The target is the abasic site processing protein.

Target sequence: MCFHSKQTKSAQEVENRFKAKIENASLFQLQESCNGFDFGLNPIITDDKPAVIQHFNWGLIPSWSKDEYIKKLTLNARIESVEEKPSFKSSINKRCLVIANGFYEWQWLDSKGKNKIKYEIGVGNDDLFAFAGLYSQWVNAHTGEIKNTYTIVTTQANELMTEIHNIKKRMPIILKPEDEDKWLNHNPINDFSFPYQVPLIAQKKGTHLSLF

Starting binder sequence: VKKFSESDFKFPENFEDMADDLKFILQQFKENKIELTKDEMIRVLEFFVKQYLDPDSELFKDIMSYIKDKINKGSFTTENLADLLRELYKALQ

Modelled complex:
């Protein structure tokens, strides 16, 4: 389960890495920690606009949903079942890159999660990467408000992430740079199934007894 | 209970993983001070059941009636809501 991401690279660094332009600079902000349960706007590249960096809400709301409550349950999509799940199956060919330079996980030291070690995970050198994402546009039928929403696709944890995220043993799918266009071009979901992965680096961020 | 035993439907093995995921998500709600009403608890469980059953099926309707009854009687809270999902899993195995 991935609920906390980091994007602390400048607009220019992001645009250079992804060969894309930020559509609305007023929405771009550096976030040391983006909590998915805030359902906030984050930088996204969609399959239909690969040269544009947009901002979408975390928490995928299917277009058929009567309200946005479902977003609380759609921060992640498990790759093993994503093609069959009602929340995600209509979005299988609505592919996006979720831009980040890190994410956070907690290692539980007891069964109730009262004592935890926080880790920051990334690809090394604080470098930018993209999570594999799916998106959906939802319109509030009462207000006419349009929300562009996304989910992060997750997979079985590798050896490192099995030790770190020991309670759930999941990790987000981080795309190899050469595979970012394959994801956006709708390559089959199974091409990205475990053991698909990139090398990950983990760093302890807190060892205090009152952690979280 | 006899009502569910007449069905050929069985939840797949990964349903227990989804129940564990629900428990973990509910703990995250608590840490973020998100409270669920009884209606919201029903909608959360409906979301999970819809992953496996056609909402127009008679089995889906019977399961949702059971869920609504259990939640409205006050037998379940956010602390143990995932246990109701596990009860359904066992009843259909």
């Amino acid at each position: 389960m991935c609920f906390h991401s980091k994007q602390t690279k400048s607009a220019q660094e992001v645009e250079n890495r992804f060969k894309a332009k930020i559509e609305n600079a007023s929405l771009f902000q550096l976030q040391e920690s983006c909590n998915g349960f805030d359902f906030g706007l984050n930088p996204i590249i969609t399959d239909d606009k690969p040269a544009v960096i947009q901002h979408f809400n975390w928490g995928l709301i299917p277009s058929w949903s009567k309200d946005e409550y479902i977003k609380k349950l759609t921060l992640n999509a498990r790759i093993e079942s994503v093609e069959e799940k009602p929340s995600f199956k209509s979005s299988i060919n609505k592919r996006c890159l979720v831009i980040a330079n890190g994410f956070y996980e907690w290692q539980w030291l007891d069964s109730k999660g009262k004592n935890k070690i926080k880790y920051e995970i990334g690809v090394g050198n604080d470098d930018l990467f993209a999570f594999a994402g799916l998106y959906s546009q939802w319109v509030n039928a009462h207000t006419g408000e349009i929300k562009n929403t996304y989910t992060i696709v997750t997979t079985q944890a590798n050896e490192l992430m099995t030790e770190i995220h020991n309670i759930k043993k999941r990790m987000p799918i981080i795309l190899k740079p050469e595979d970012e266009d394959k994801w956006l071009n709708h390559n089959p979901i199974n091409d990205f199934s475990f053991p698909y992965q990139v090398p990950l680096i983990a760093q302890k961020k807190g060892t205090h007894l009152s952690l979280f | 209970v006899k009502k569910f035993s007449e069905s050929d439907f069985k939840f797949p093995e990964n349903f227990e993983d989804m129940a564990d995921d629900l428990k973990f998500i509910l703990q995250q709600f608590k840490e973020n001070k998100i409270e669920l009403t009884k209606d919201e608890m029903i909608r959360v469980l409906e979301f999970f059941v819809k992953q496996y059953l056609d909402p127009d099926s008679e089995l889906f309707k019977d399961i949702m009636s059971y869920i609504k009854d259990k939640i409205n009687k006050g037998s379940f809270t956010t602390e143990n809501l995932a246990d109701l999902l596990r009860e359904l899993y066992k009843a259909l195995q």

All structures and changes in binding described here come from computation, not from measurement.

The first variant is L36E/E40R. Binder residues L36, in a loop, and E40, in helix 2, both rest against target Y69. Predicted binding trails that of the starting design, which remains the running best. E36 trades Y69 for a salt bridge to target K72, while R40 stays on Y69 and adds a hydrogen bond. These gains may be offset by placing a positive charge near a lysine-bearing patch of the target.

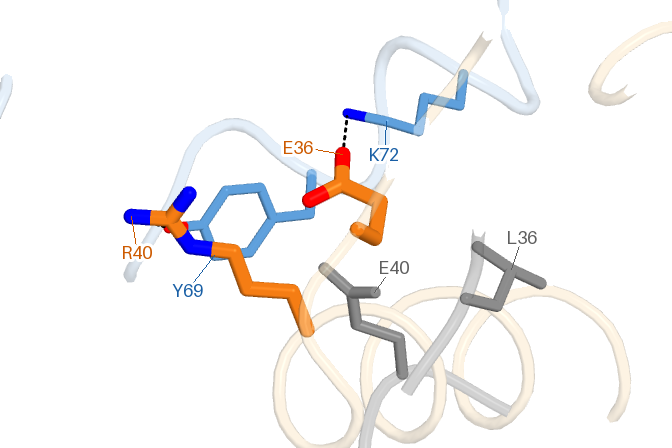
L36E and E40R beside target Y69 and K72, with old side chains in gray, new ones in orange and target residues in blue. These views use one predicted model apiece and draw its polar contacts as dashes; the text follows the consensus of the predictions, so the two can differ.

D20V/I25L alters helix 1, where D20 grazes target K168 and I25 lies against target M1. Predicted affinity falls sharply. V20 still only grazes K168, but L25 contacts target L73 instead of M1. The branching of the side chain at 25 may matter, although the lost negative charge near K168 could also contribute.

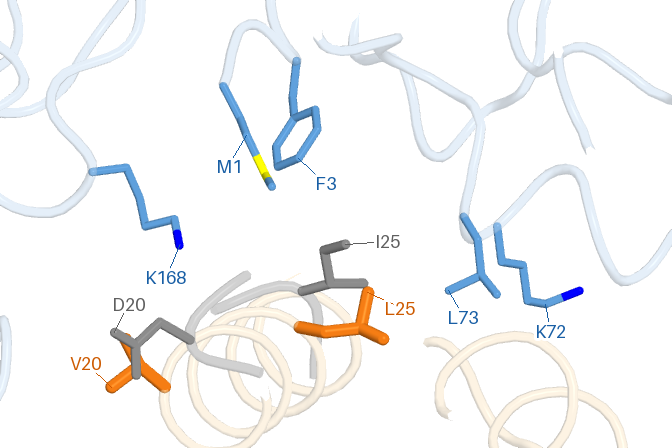
I25L and D20V with target M1, F3, K72, L73 and K168.

In L36P/R43K/K50E, the original L36 contacts target Y69. In helix 2, R43 also touches Y69 and pairs with target D67, while K50 brushes target P86. The variant is predicted to be the better binder and becomes the running best. K43 preserves the arginine's contacts, P36 largely withdraws from Y69, and E50 settles against P86. Proline may stiffen the loop, and glutamate may suit the vicinity of target K85, but their contributions cannot be separated.

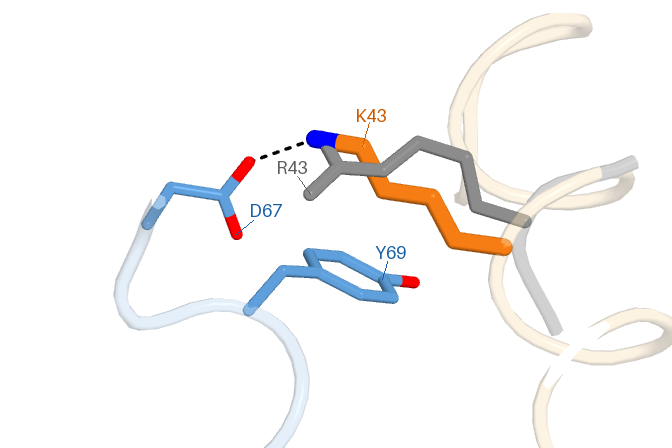
R43K beside target D67 and Y69.

D21N/F24T/E40A spans both helices. D21 forms salt bridges with target R78 and K168, F24 sits against target M1, I167 and K168, and E40 touches target Y69. The computed verdict is severe impairment. No reliable bound arrangement emerges, so new contacts cannot be assigned. Removing charge pairing and a large hydrophobic ring together plausibly leaves too little to anchor helix 1.

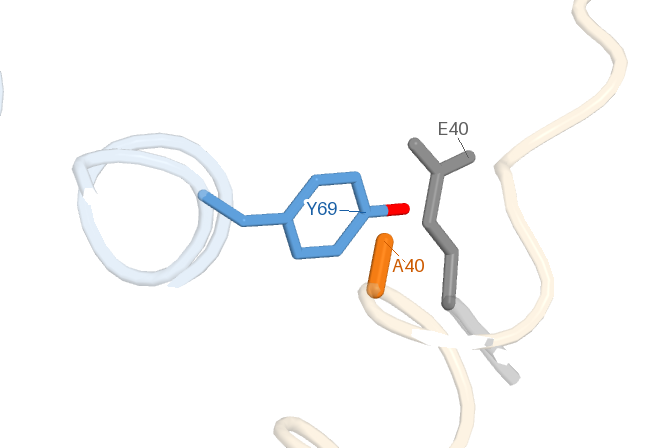
E40A near target Y69, with the variant superimposed on the earlier design's pose.

E31G/E40I replaces two glutamates: E31 in helix 1, which pairs with target K116, and E40, which lies on target Y69. By the model's reckoning, the variant is a much weaker binder than the running best. Neither new residue keeps a stable contact with the target. The lost interactions are a likely cause, and glycine may also loosen the helix.

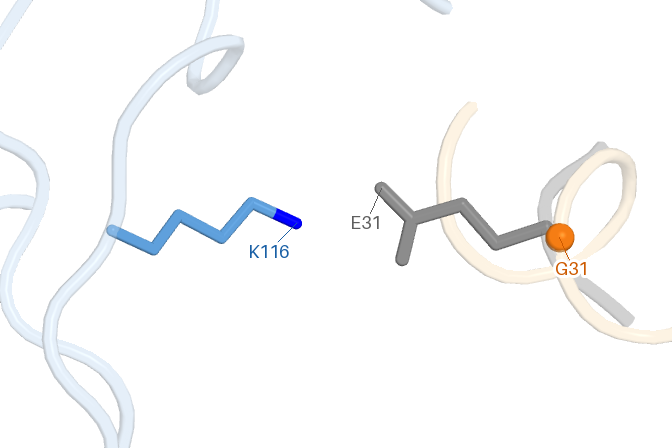
E31G and target K116.

D21N/V44P changes the aspartate that bridges target R78 and K168, along with a helix 2 valine that touches target L73. With these mutations, the binder is expected to underperform the running best by a wide margin. Again the model cannot place it with confidence. Asparagine lacks the charge needed for salt bridges, and proline interrupts a helix's backbone hydrogen bonding, so either could be responsible.

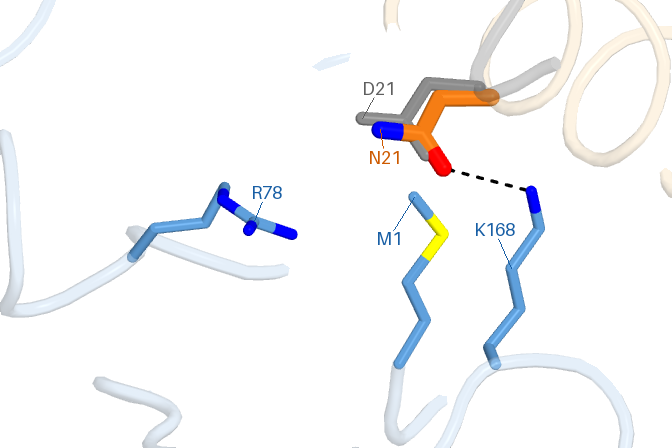
D21N with target M1, R78 and K168.

Q28N/F29L modifies neighbors in helix 1. Q28 contacts target F3 and F37, and F29 contacts target F37 and K72. Predicted binding resembles that of the running best, and the mutations are not carried forward. Both smaller side chains keep the same partners, while binder I25 and F47 pick up target L73 and W64, respectively. Position 29 apparently does not require an aromatic ring, at least alongside N28.

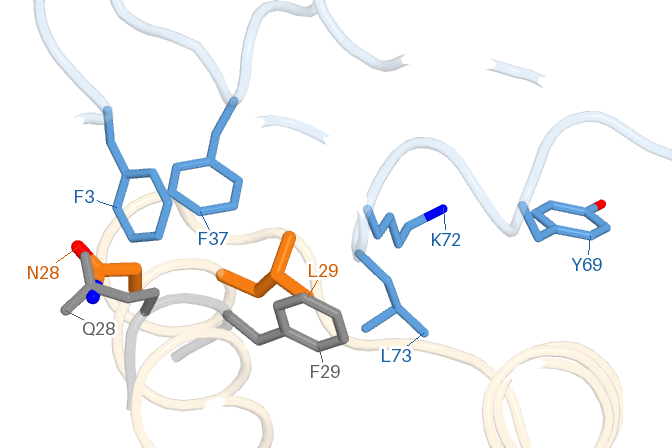
F29L and Q28N among target F3, F37, Y69, K72 and L73.

F24Y/E31L/I34E affects F24, against target M1, I167 and K168; E31, paired with target K116; and the loop residue I34, against target F37 and K72. Predicted affinity drops steeply. Y24 keeps the phenylalanine's contacts and adds target F3, but L31 and E34 both disengage. The loss of a salt bridge and of hydrophobic packing seems the likelier explanation, though a cost from the tyrosine hydroxyl cannot be excluded.

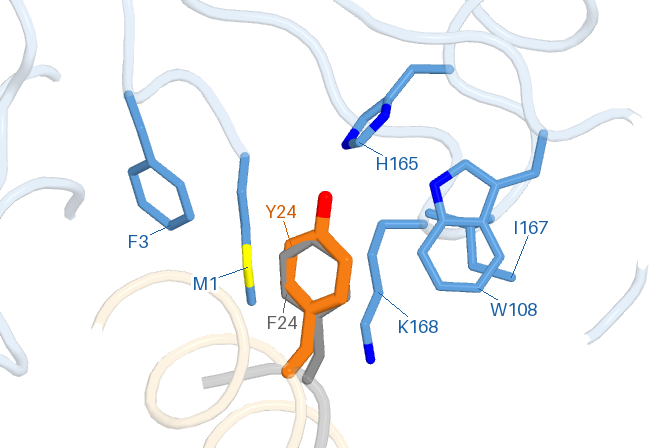
F24Y with target M1, F3, W108, H165, I167 and K168.

F29S/E50K replaces the ring that touches target F37 and K72 and reverses the charge beside target P86. Of the two designs, the model strongly prefers the running best. S29 retains F37 but loses K72, K50 only skims P86, and binder F47 leaves target L73. Since leucine was tolerated at 29, serine may be too small and polar. Restoring the lysine at 50 may add to the penalty.

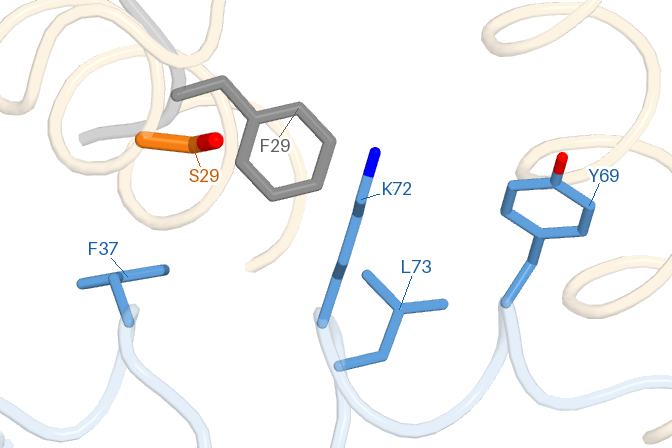
F29S with target F37, Y69, K72 and L73.

In F24M/N32V, F24 starts against target M1, I167 and K168, while N32, also in helix 1, touches target F37 and hydrogen bonds to target N35. The modelled result is impaired binding. M24 keeps the old partners and reaches target H165, whereas V32 retains F37 but cannot make the hydrogen bond. That missing bond, or the exchange of a rigid ring for a flexible chain, may explain the decline.

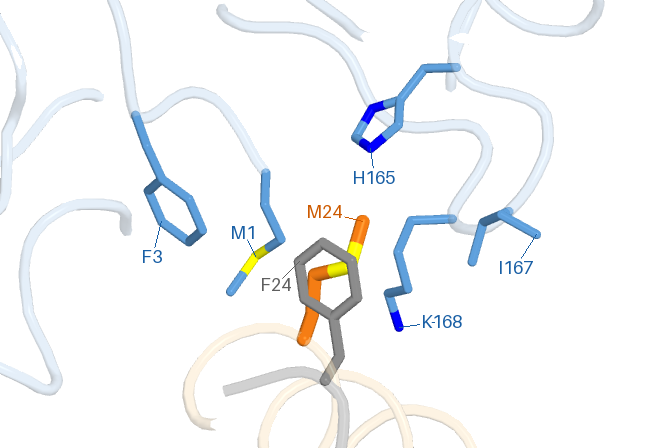
F24M with target M1, F3, H165, I167 and K168.

F29H/V44M changes the phenylalanine against target F37 and K72 and the valine against target L73. The model rates the variant a weaker binder than the running best. H29 keeps both partners and adds a hydrogen bond to the K72 backbone. However, M44 hardly reaches L73, and binder I34 and F47 lose K72 and L73, respectively. The new polar bond probably fails to repay the disturbed hydrophobic packing.

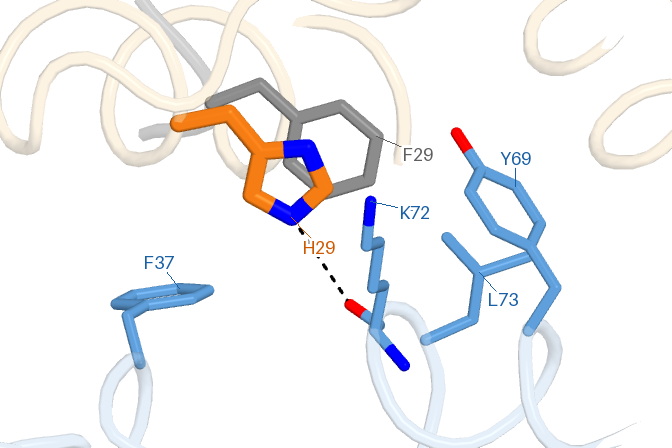
F29H with target F37, Y69, K72 and L73.

I34Y/E40F introduces aromatic rings where I34 contacts target F37 and K72 and E40 contacts target Y69. This binder is predicted to fall far short of the running best. Y34 stays on F37 and hydrogen bonds to its backbone but loses K72, while F40 touches both Y69 and K72. The contacts alone do not explain so large a loss, though every replacement of E40 so far has removed a negative charge near K72.

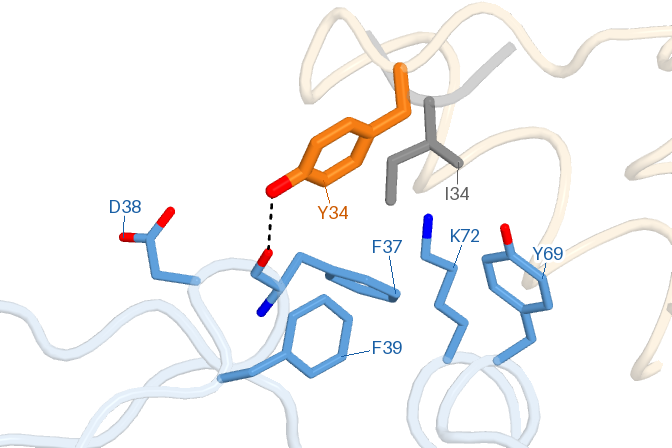
I34Y with target F37, D38, F39, Y69 and K72.

D20G/Q28K replaces an aspartate in glancing contact with target K168 and a glutamine against target F3 and F37. Computed binding lags behind that of the running best. The G20 backbone hydrogen bonds to K168, and K28 keeps both aromatic partners but brings its charge close to target K116. Repulsion is a plausible cause, consistent with the earlier tolerance of neutral asparagine at 28, although losing D20 may also count.

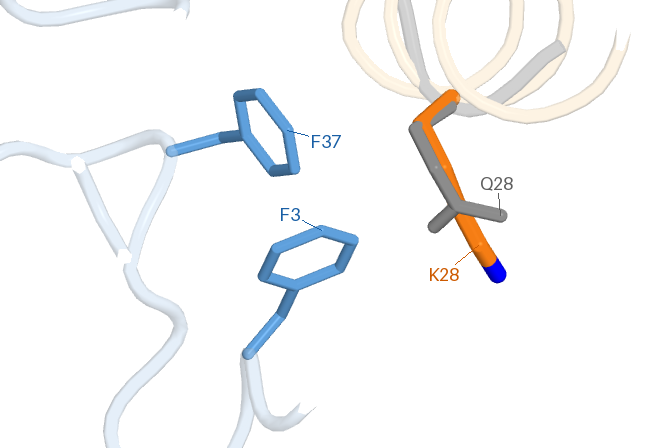
Q28K beside target F3 and F37.

I25L/E31D/F47L makes conservative substitutions. In the running best, I25 lightly touches target F3 and L73, E31 pairs with target K116, and F47, in helix 2, lies against target I70 and L73. Predicted affinity goes down markedly. L25 contacts target F37 and L73, and L47 keeps the phenylalanine's partners, but D31 makes no lasting contact. Aspartate seems too short to reach K116, though I25L also appeared in an earlier large loss.

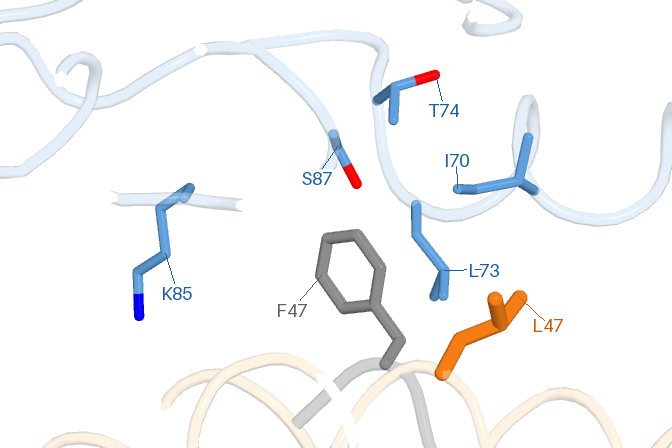
F47L with target I70, L73, T74, K85 and S87.

F48Y/P55K changes a helix 2 residue and a loop residue, neither in steady contact with the target. The model favors the variant, which becomes the running best. Y48 and K55 do not engage the target either, so contacts leave the gain unexplained. An indirect effect on the binder's own fold is possible.

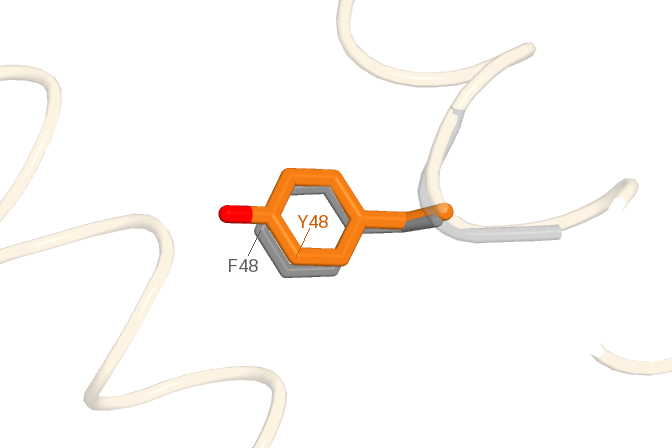
F48Y, with no target residue close enough to be drawn.

In Q27I/F60Y/N80E, only Q27, in helix 1, starts at the interface, against target W108. F60 is in helix 3 and N80 in a loop. The computed verdict is impairment. I27 still touches W108, binder I25 gains target F37, and Y60 and E80 stay clear of the target. These contacts offer no evident reason for the decline.

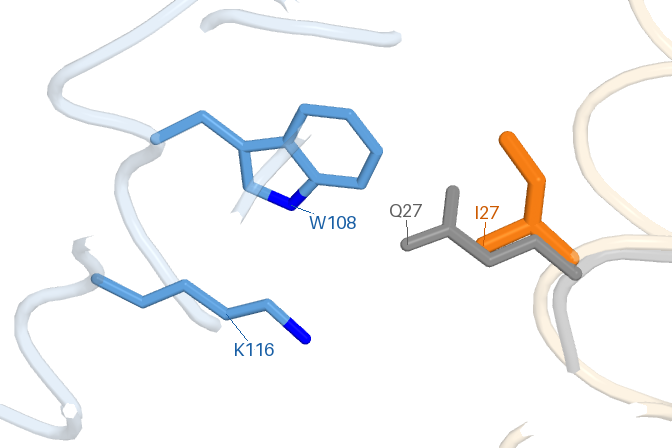
Q27I with target W108 and K116.

The best design overall carries L36P/R43K/F48Y/K50E/P55K. It is predicted to bind better than the starting design, with a confidently modelled interface.

Final binder sequence: VKKFSESDFKFPENFEDMADDLKFILQQFKENKIEPTKDEMIKVLEFYVEQYLDKDSELFKDIMSYIKDKINKGSFTTENLADLLRELYKALQ

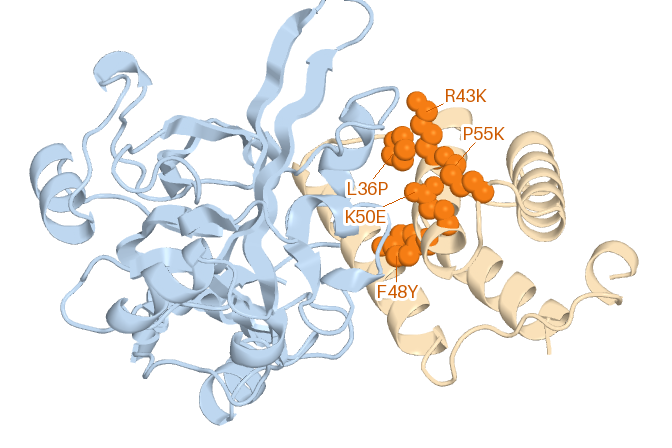
The final complex, with the target in pale blue, the binder in pale orange and side chains that differ from the start as orange spheres.

For this target, the predictions favor hydrophobic packing flanked by well-placed charges, although every variant combined mutations and individual preferences remain inferences. In helix 1, they favor aspartate at 21 for target R78 and K168, and glutamate at 31 for target K116. Every variant that replaced either fared much worse, even with aspartate at 31. Between them, F24 covers target M1, F3, W108, I167 and K168, I25 meets M1 and F3, and Q27 rests on W108. Position 28 appears to suit a neutral amide, and 29 a sizeable hydrophobe such as phenylalanine or leucine. N32 supplies a hydrogen bond to target N35, and I34 in the loop covers target F37 and K72.

In helix 2, the predictions favor glutamate at 40 against target Y69, a positive side chain at 43 for target D67, and V44 and F47 on the hydrophobic patch around target L73. Q51 hydrogen bonds to target K85, and glutamate appears preferable to lysine at 50. The modelled results argue against positive charges near the target's lysines, proline within helix 2, small polar replacements for the interface phenylalanines, and giving up an established salt bridge or packing contact for a new hydrogen bond.